Substitutions in a minibinder against a Vibrio DUF1007 protein

A loop tyrosine stands out in the binding site of this target, a DUF1007 family protein from Vibrio: its broad ring lay against neighbouring side chains on the third helix of a 75-residue minibinder.

Target sequence: MKRYGLLLLMFWVCLPVQAHPHSWISMKTKIVGSDGYITKLSMAWQMDPMTSAYALDGEDVSPAKIKKTLDALAYEAVSNMYQQHYLTQMLVGNKSIDFVKTSKGHYRLDGAKLTLMFDLTLQHPIPLSSSDIRLQVYEPTYYVDMEWQKASDVSLSEQLAKQCKTTLVQPHPTAKQISYAASIPIDVTGDPDLGNLFAQTIKLDCH

Starting binder: DEDKKREEAEEKFPELKRKFQEIIEEHKNKKLSEEEKEELKKDIKDLKKYKPYFFFIHLIQFKFLKKKIEKLIKK

Predicted starting complex, target first:
Amino acid sequence: MKRYGLLLLMFWVCLPVQAHPHSWISMKTKIVGSDGYITKLSMAWQMDPMTSAYALDGEDVSPAKIKKTLDALAYEAVSNMYQQHYLTQMLVGNKSIDFVKTSKGHYRLDGAKLTLMFDLTLQHPIPLSSSDIRLQVYEPTYYVDMEWQKASDVSLSEQLAKQCKTTLVQPHPTAKQISYAASIPIDVTGDPDLGNLFAQTIKLDCH
Amino acid sequence: DEDKKREEAEEKFPELKRKFQEIIEEHKNKKLSEEEKEELKKDIKDLKKYKPYFFFIHLIQFKFLKKKIEKLIKK
């Protein structure tokens, strides 16, 4: 009985389980403003070691070339995010604020992890008097989990910090939604509405 | 020229993704012909020129599928 139960368990464990998310980004974000306006987001996205290895695969990482390689990869990464709205929603009520198109970025390599750093300038600065200012950064299909690990991973520039505070709000996906995401294989992109269910929200309250 | 290459990459990646997925499924229990092996080697080589235009989800998916295709080619 016990030996047959163990064999059955090994059969189930041997089945390939490939689940969303397949990539993880740890985020740090600075919300920048001056003169009564929010004007810019400074992003630092640290990728897990496997995602970092995929980005470097086939690239020249020799000491003589590493700087040029990282500069080219950062330009490519930021350029390729424009069509995806840089995975970023800066919201005032129900309005999403657009960003000035940019391809400028920088990669830092810390051991096995790449950190992508870039700035998003708001096309229309947000007055601090605005109600219901929110920030979400997420990948729409939940192929990539993007997370602020702690509230202090979101910071404010000096002038904003005098007038504003941030609150990190966690998502509350259902067990059914979690199970659905877990069923999606690595080579399937999935539903573009899935990522919102797992997205954190930064609420900005200003006086 | 860069916009043209980006448009090509956006068109080509879904096509090759479907092709690789189908070939992997079709060849669970049979070998590739030599003609199929050479075509797939060329497809893998051609994908390298589109890599700069891949969103990183596509990089992960390509690496996964490419590894499986390369195993089939070695058989």

That tyrosine, target Y143, initially met binder I57, I60 and Q61. The binder loop before helix 3 made backbone hydrogen bonds to target N80, while helix 1 reached target N80, Q83, D187 and T189. Every structure and binding outcome described here was predicted by computation, not measured. Each round altered the reference, meaning the best design so far, which at first was the starting binder.

Round 1. K63->L, in binder helix 3, was predicted to stabilize the complex. The lysine had rested against target Y54 and formed a salt bridge with target D57. Leucine gave up the bridge but still touched both residues, suggesting that a nonpolar partner for the tyrosine ring was worth more than the charge pair. L63 was carried forward.

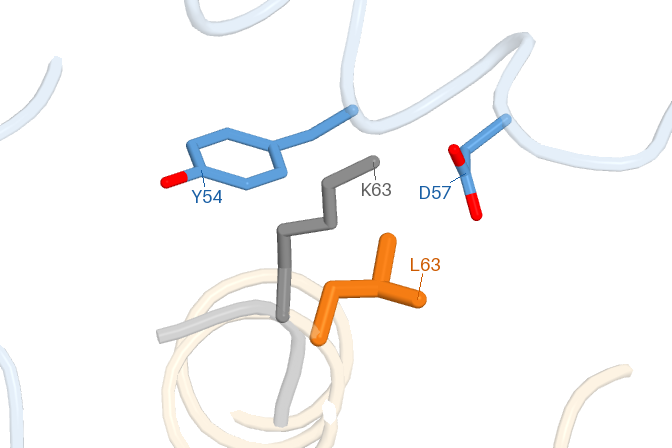
K63->L, with the old side chain in gray, the new one in orange, and target Y54 and D57 in blue. Only one of the repeated predictions is pictured each time, with dashes for its possible hydrogen bonds; a bond that most other predictions lack is treated as absent in the text.

Round 2. With I57->V in binder helix 3, predicted affinity was higher. Valine, one carbon smaller, kept the contacts with target E139 and Y143. Binder F55, F56 and I60 gained packing against target Q83, M81 and T51, respectively, although some hydrogen bonds elsewhere disappeared. The smaller residue may have let its neighbours settle closer. V57 joined the reference.

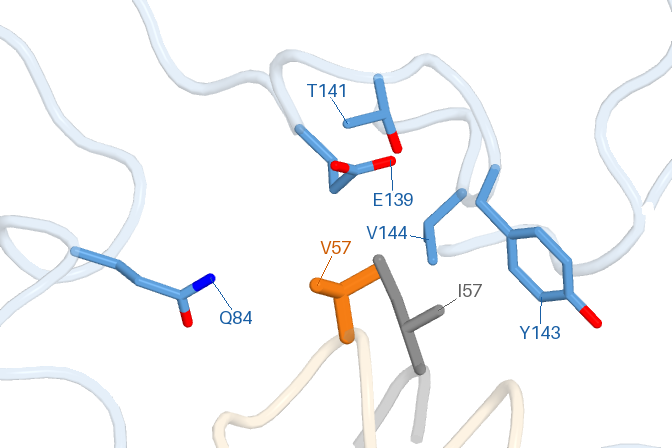
I57->V among target Q84, E139, T141, Y143 and V144.

Round 3. Q61->F, in binder helix 3, was expected to hurt greatly. Glutamine had leaned on target Y143, whereas with phenylalanine the binder could not be placed reliably. A rigid, nonpolar ring may fit poorly beside the target's loops here.

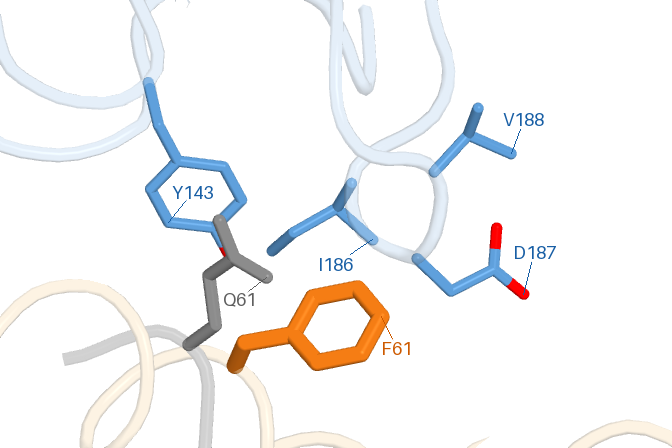
Q61->F near target Y143, I186, D187 and V188.

Round 4. Pairing F54->Y in the binder loop with F56->M in helix 3 reduced predicted binding. Binder position 54 kept its backbone hydrogen bond to target N80. F56 had nestled among target I25, M47, A77 and M81, while methionine reached only I25 and V144. A flexible chain may fill this hydrophobic pocket less well than a ring, though neither substitution was tested alone.

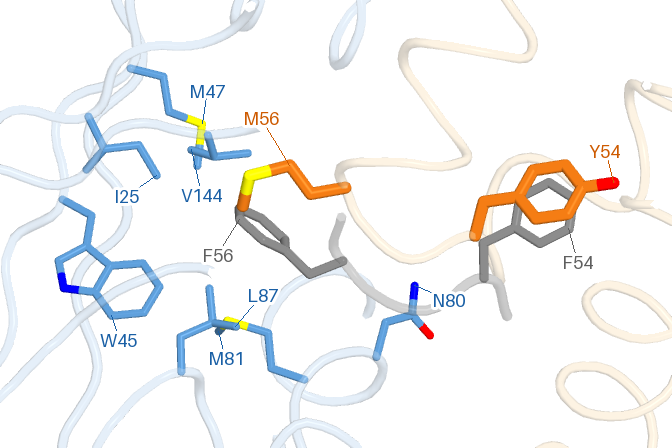
F54->Y and F56->M with target I25, W45, M47, N80, M81 and V144.

Round 5. For F56->H and K67->Q, both in binder helix 3, the predicted effect was negative. Histidine traded the old pocket contacts for a hydrogen bond to target S23 and packing against V144. Glutamine lost the lysine's salt bridge to target D57 and only grazed target Y54. The binder also shifted, and either change could have been responsible.

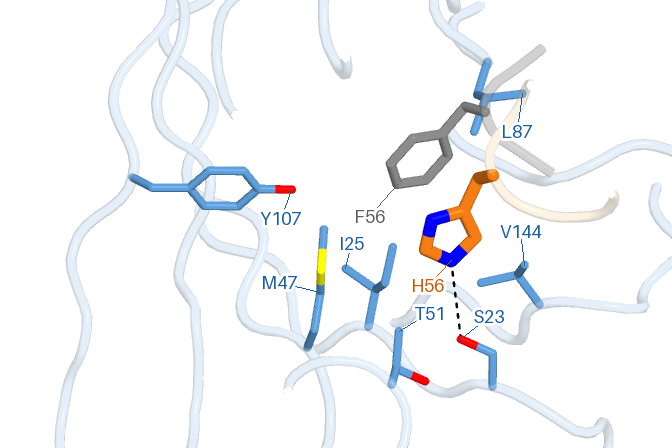
F56->H with target S23, I25, M47 and V144 among the surrounding residues.

Round 6. R6->D in binder helix 1, together with L63->K in helix 3, was predicted to destabilize the complex severely. R6 had donated a hydrogen bond to target N80, and L63 had touched target Y54 and A55. The variant had no dependable bound arrangement. Restoring lysine undid round 1, and a short, acidic aspartate probably could not replace arginine, but their shares of the loss were unresolved.

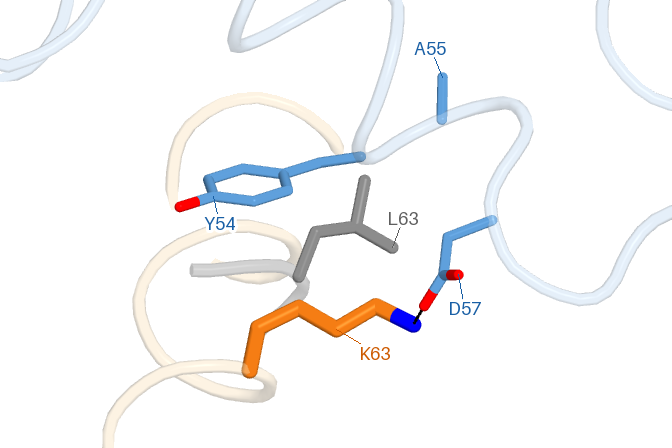
L63->K beside target Y54, A55 and D57.

Round 7. After R6->M in binder helix 1 and I60->L in helix 3, predicted affinity was much lower. Methionine lacks the group with which arginine bonded to target N80, and leucine branches differently from the isoleucine that lay against target T51 and Y143. Either might have mattered, and no trustworthy structure emerged to distinguish them.

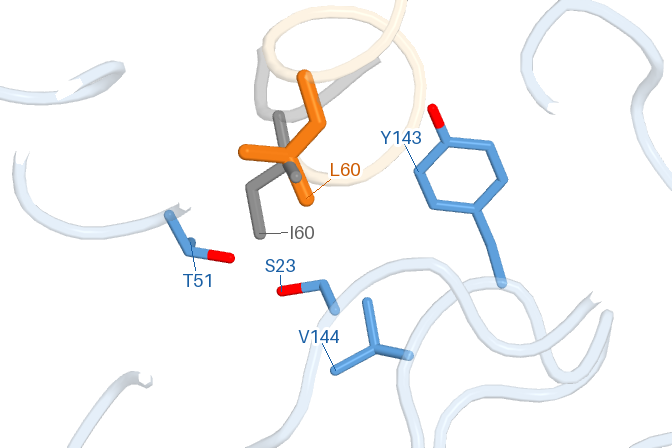
I60->L near target S23, T51, Y143 and V144.

Round 8. K17->R, in binder helix 1, had a negative predicted effect. Lysine had only brushed target D187 and T189, whereas arginine formed a hydrogen bond to T189. Meanwhile, binder F56 exchanged target I25 and A77 for T51 and V144, so the new bond may have come at the expense of pocket packing.

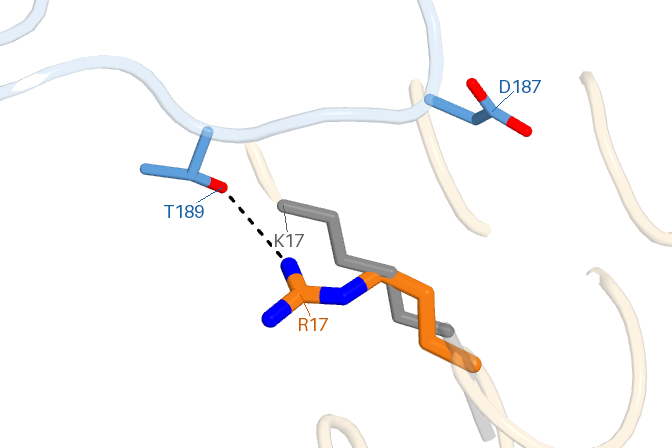
K17->R beside target D187 and T189.

Round 9. Y53->F, in the binder loop, was expected to hurt. Both rings scarcely met target N80, so direct contacts did not explain the result. Binder F56 lost its packing against target A77 and M81, hinting that the missing hydroxyl had an indirect role.

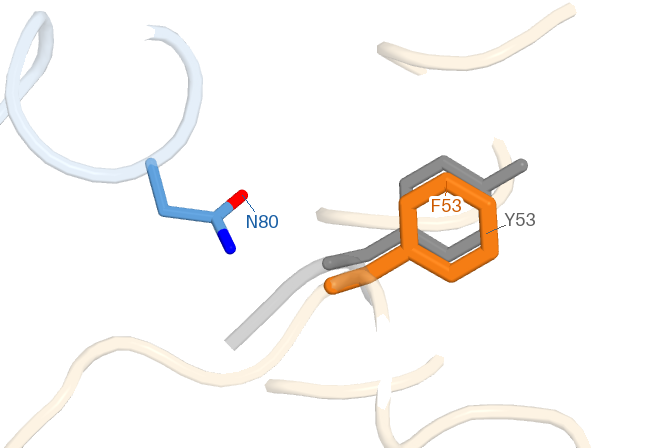
Y53->F next to target N80.

Round 10. With K51->R in binder helix 2 and F64->L in helix 3, predicted binding was reduced. Arginine preserved the salt bridge to target E59 and added packing and a hydrogen bond at A55, the latter to its backbone. Leucine kept target Y54 but exchanged M50 and T51 for H22, Y143 and I186. These contacts offered no clear cause for the decline.

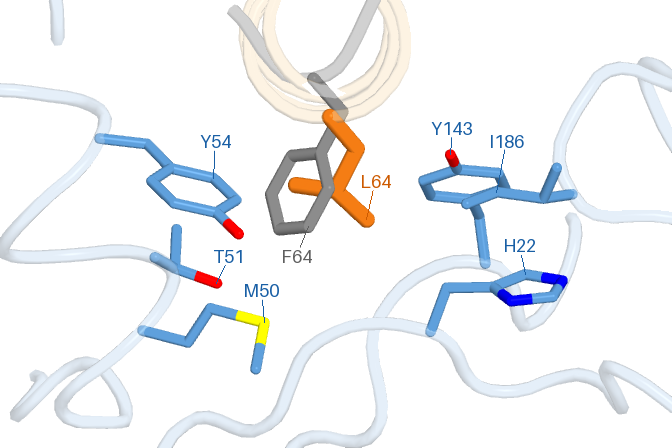
F64->L among target H22, M50, T51, Y54, Y143 and I186.

Round 11. Q61->N, in binder helix 3, lowered predicted affinity sharply. The glutamine had touched target Y143, but asparagine left the binder's placement uncertain. Since asparagine carries the same amide on a shorter chain, polarity alone was apparently insufficient, and reach may have mattered too.

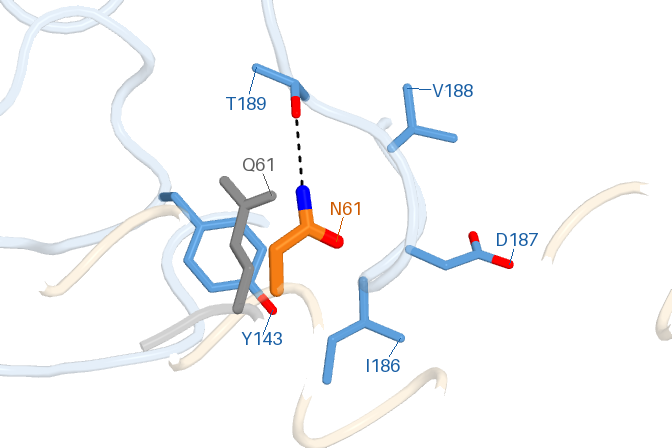
Q61->N with target Y143, I186, D187, V188 and T189.

Round 12. For Y53->F in the binder loop plus F56->D in helix 3, the predicted effect was strongly negative. Position 53 still hardly reached target N80. Aspartate lost the contacts with target I25, M47, A77 and M81, touching only V144 as the binder moved. Because Y53->F alone had cost less, the extra damage probably came from offering a charge to a hydrophobic pocket.

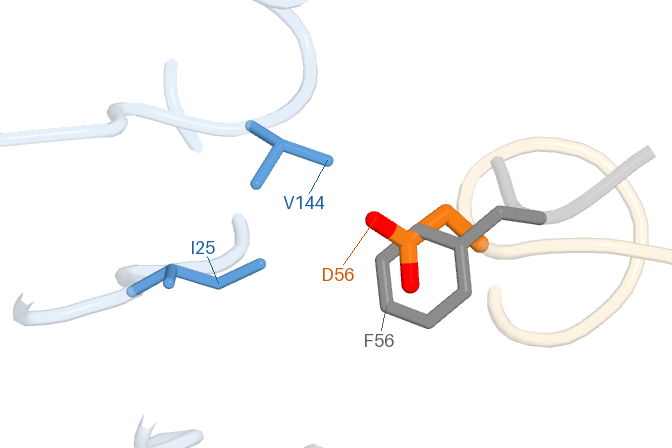
F56->D near target I25 and V144, with the old binder superimposed on the new pose.

Round 13. Q61->L, in binder helix 3, was predicted to destabilize the complex greatly. Leucine lay against target D187 instead of Y143, bringing a nonpolar group to an acidic residue. Taken with phenylalanine and asparagine, this suggested that the position needed both the length and the polar tip of glutamine.

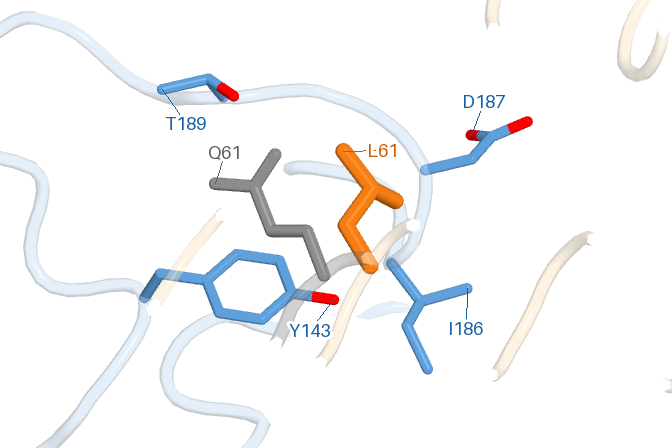
Q61->L beside target Y143, I186, D187 and T189.

Round 14. Y53->H, in the binder loop, greatly reduced predicted binding. Like tyrosine, histidine made only glancing contact with target N80. Binder Q61 gained a hydrogen bond to target T189, but R6 lost its bond to target N80, and F56 and I60 parted from target A77 and T51, respectively. Tyrosine may have supported the loop's shape, though its own contacts did not account for so large a loss.

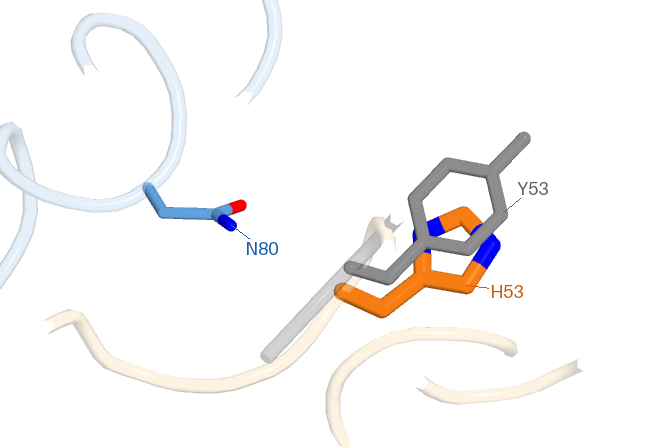
Y53->H next to target N80.

Round 15. With F54->M in the binder loop, predicted affinity was lower. The backbone hydrogen bond to target N80 survived, but binder R6 and P52 lost theirs to that residue, while binder K51 engaged target E76 and N80. The ring may have helped position its neighbours. The reference remained the design from round 2.

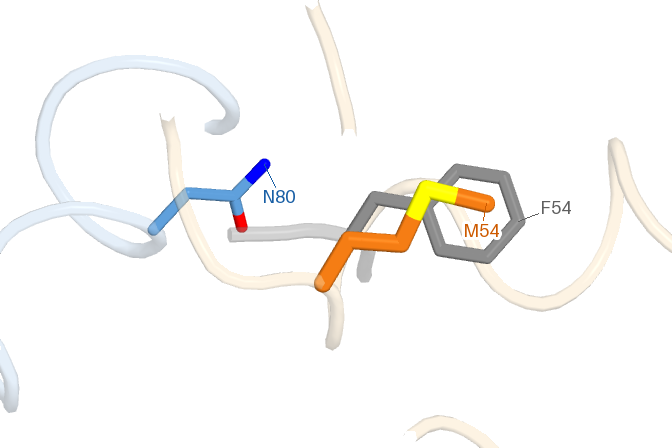
F54->M beside target N80.

Round 16. F64->H and K68->E, both in binder helix 3, improved predicted binding. Phenylalanine had touched target M50, T51 and Y54. Histidine stayed against Y54 and formed a hydrogen bond to T51, plausibly because a polar ring suits adjacent aromatic and hydroxyl groups. Binder position 68 had no lasting target contact before or after, but its charge reversal could have acted indirectly, so the gain belonged to the pair. Both were kept.

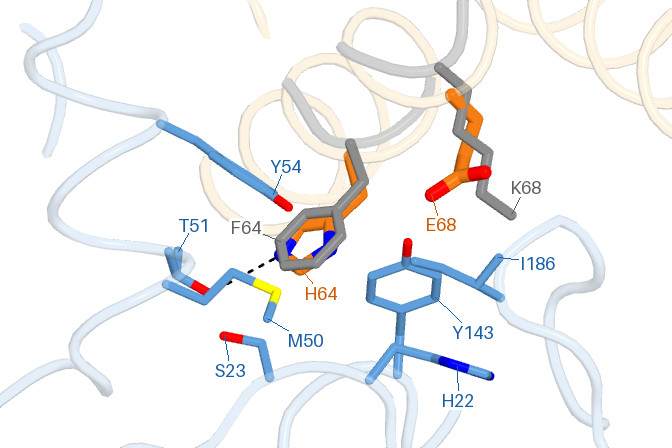
F64->H and K68->E with target H22, M50, T51, Y54, Y143 and I186.

The best design overall combined I57->V, K63->L, F64->H and K68->E. Its predicted binding was greatly improved over the start, and its interface was modelled with confidence.

Final binder: DEDKKREEAEEKFPELKRKFQEIIEEHKNKKLSEEEKEELKKDIKDLKKYKPYFFFVHLIQFLHLKKEIEKLIKK

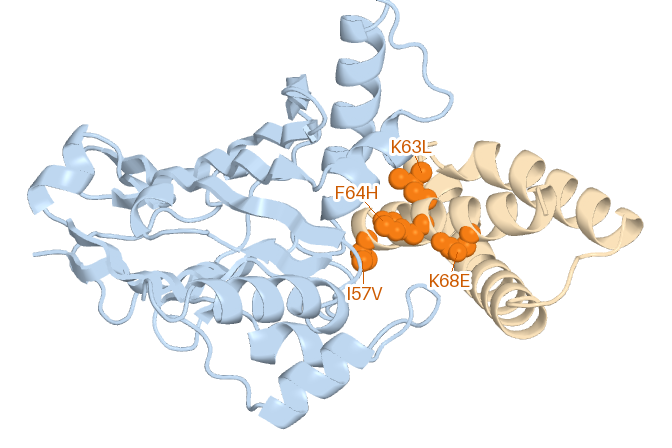
The whole final complex, with the target pale blue, the binder pale orange, and side chains that differ from the start as orange spheres.

For this target, the predictions favored an interface carried by binder helix 3 and the loop before it. They favored phenylalanine at 56 for the pocket finally lined by target I25, W45, A77 and M81, a small valine at 57 beside target E139, and glutamine at 61 against target Y143. Around target Y54, they preferred leucine at binder position 63 and histidine at 64, the latter tested only with glutamate at 68. In the binder loop near target N80, they favored keeping Y53 and F54, although those side chains had little direct contact. The case for retaining binder R6, K51, I60 and K67 was less certain, since each changed only alongside another residue.

The predictions argued against polar or charged residues at binder position 56, shorter or nonpolar residues at 61, and new hydrogen bonds that came with poorer seating of F56 in its pocket.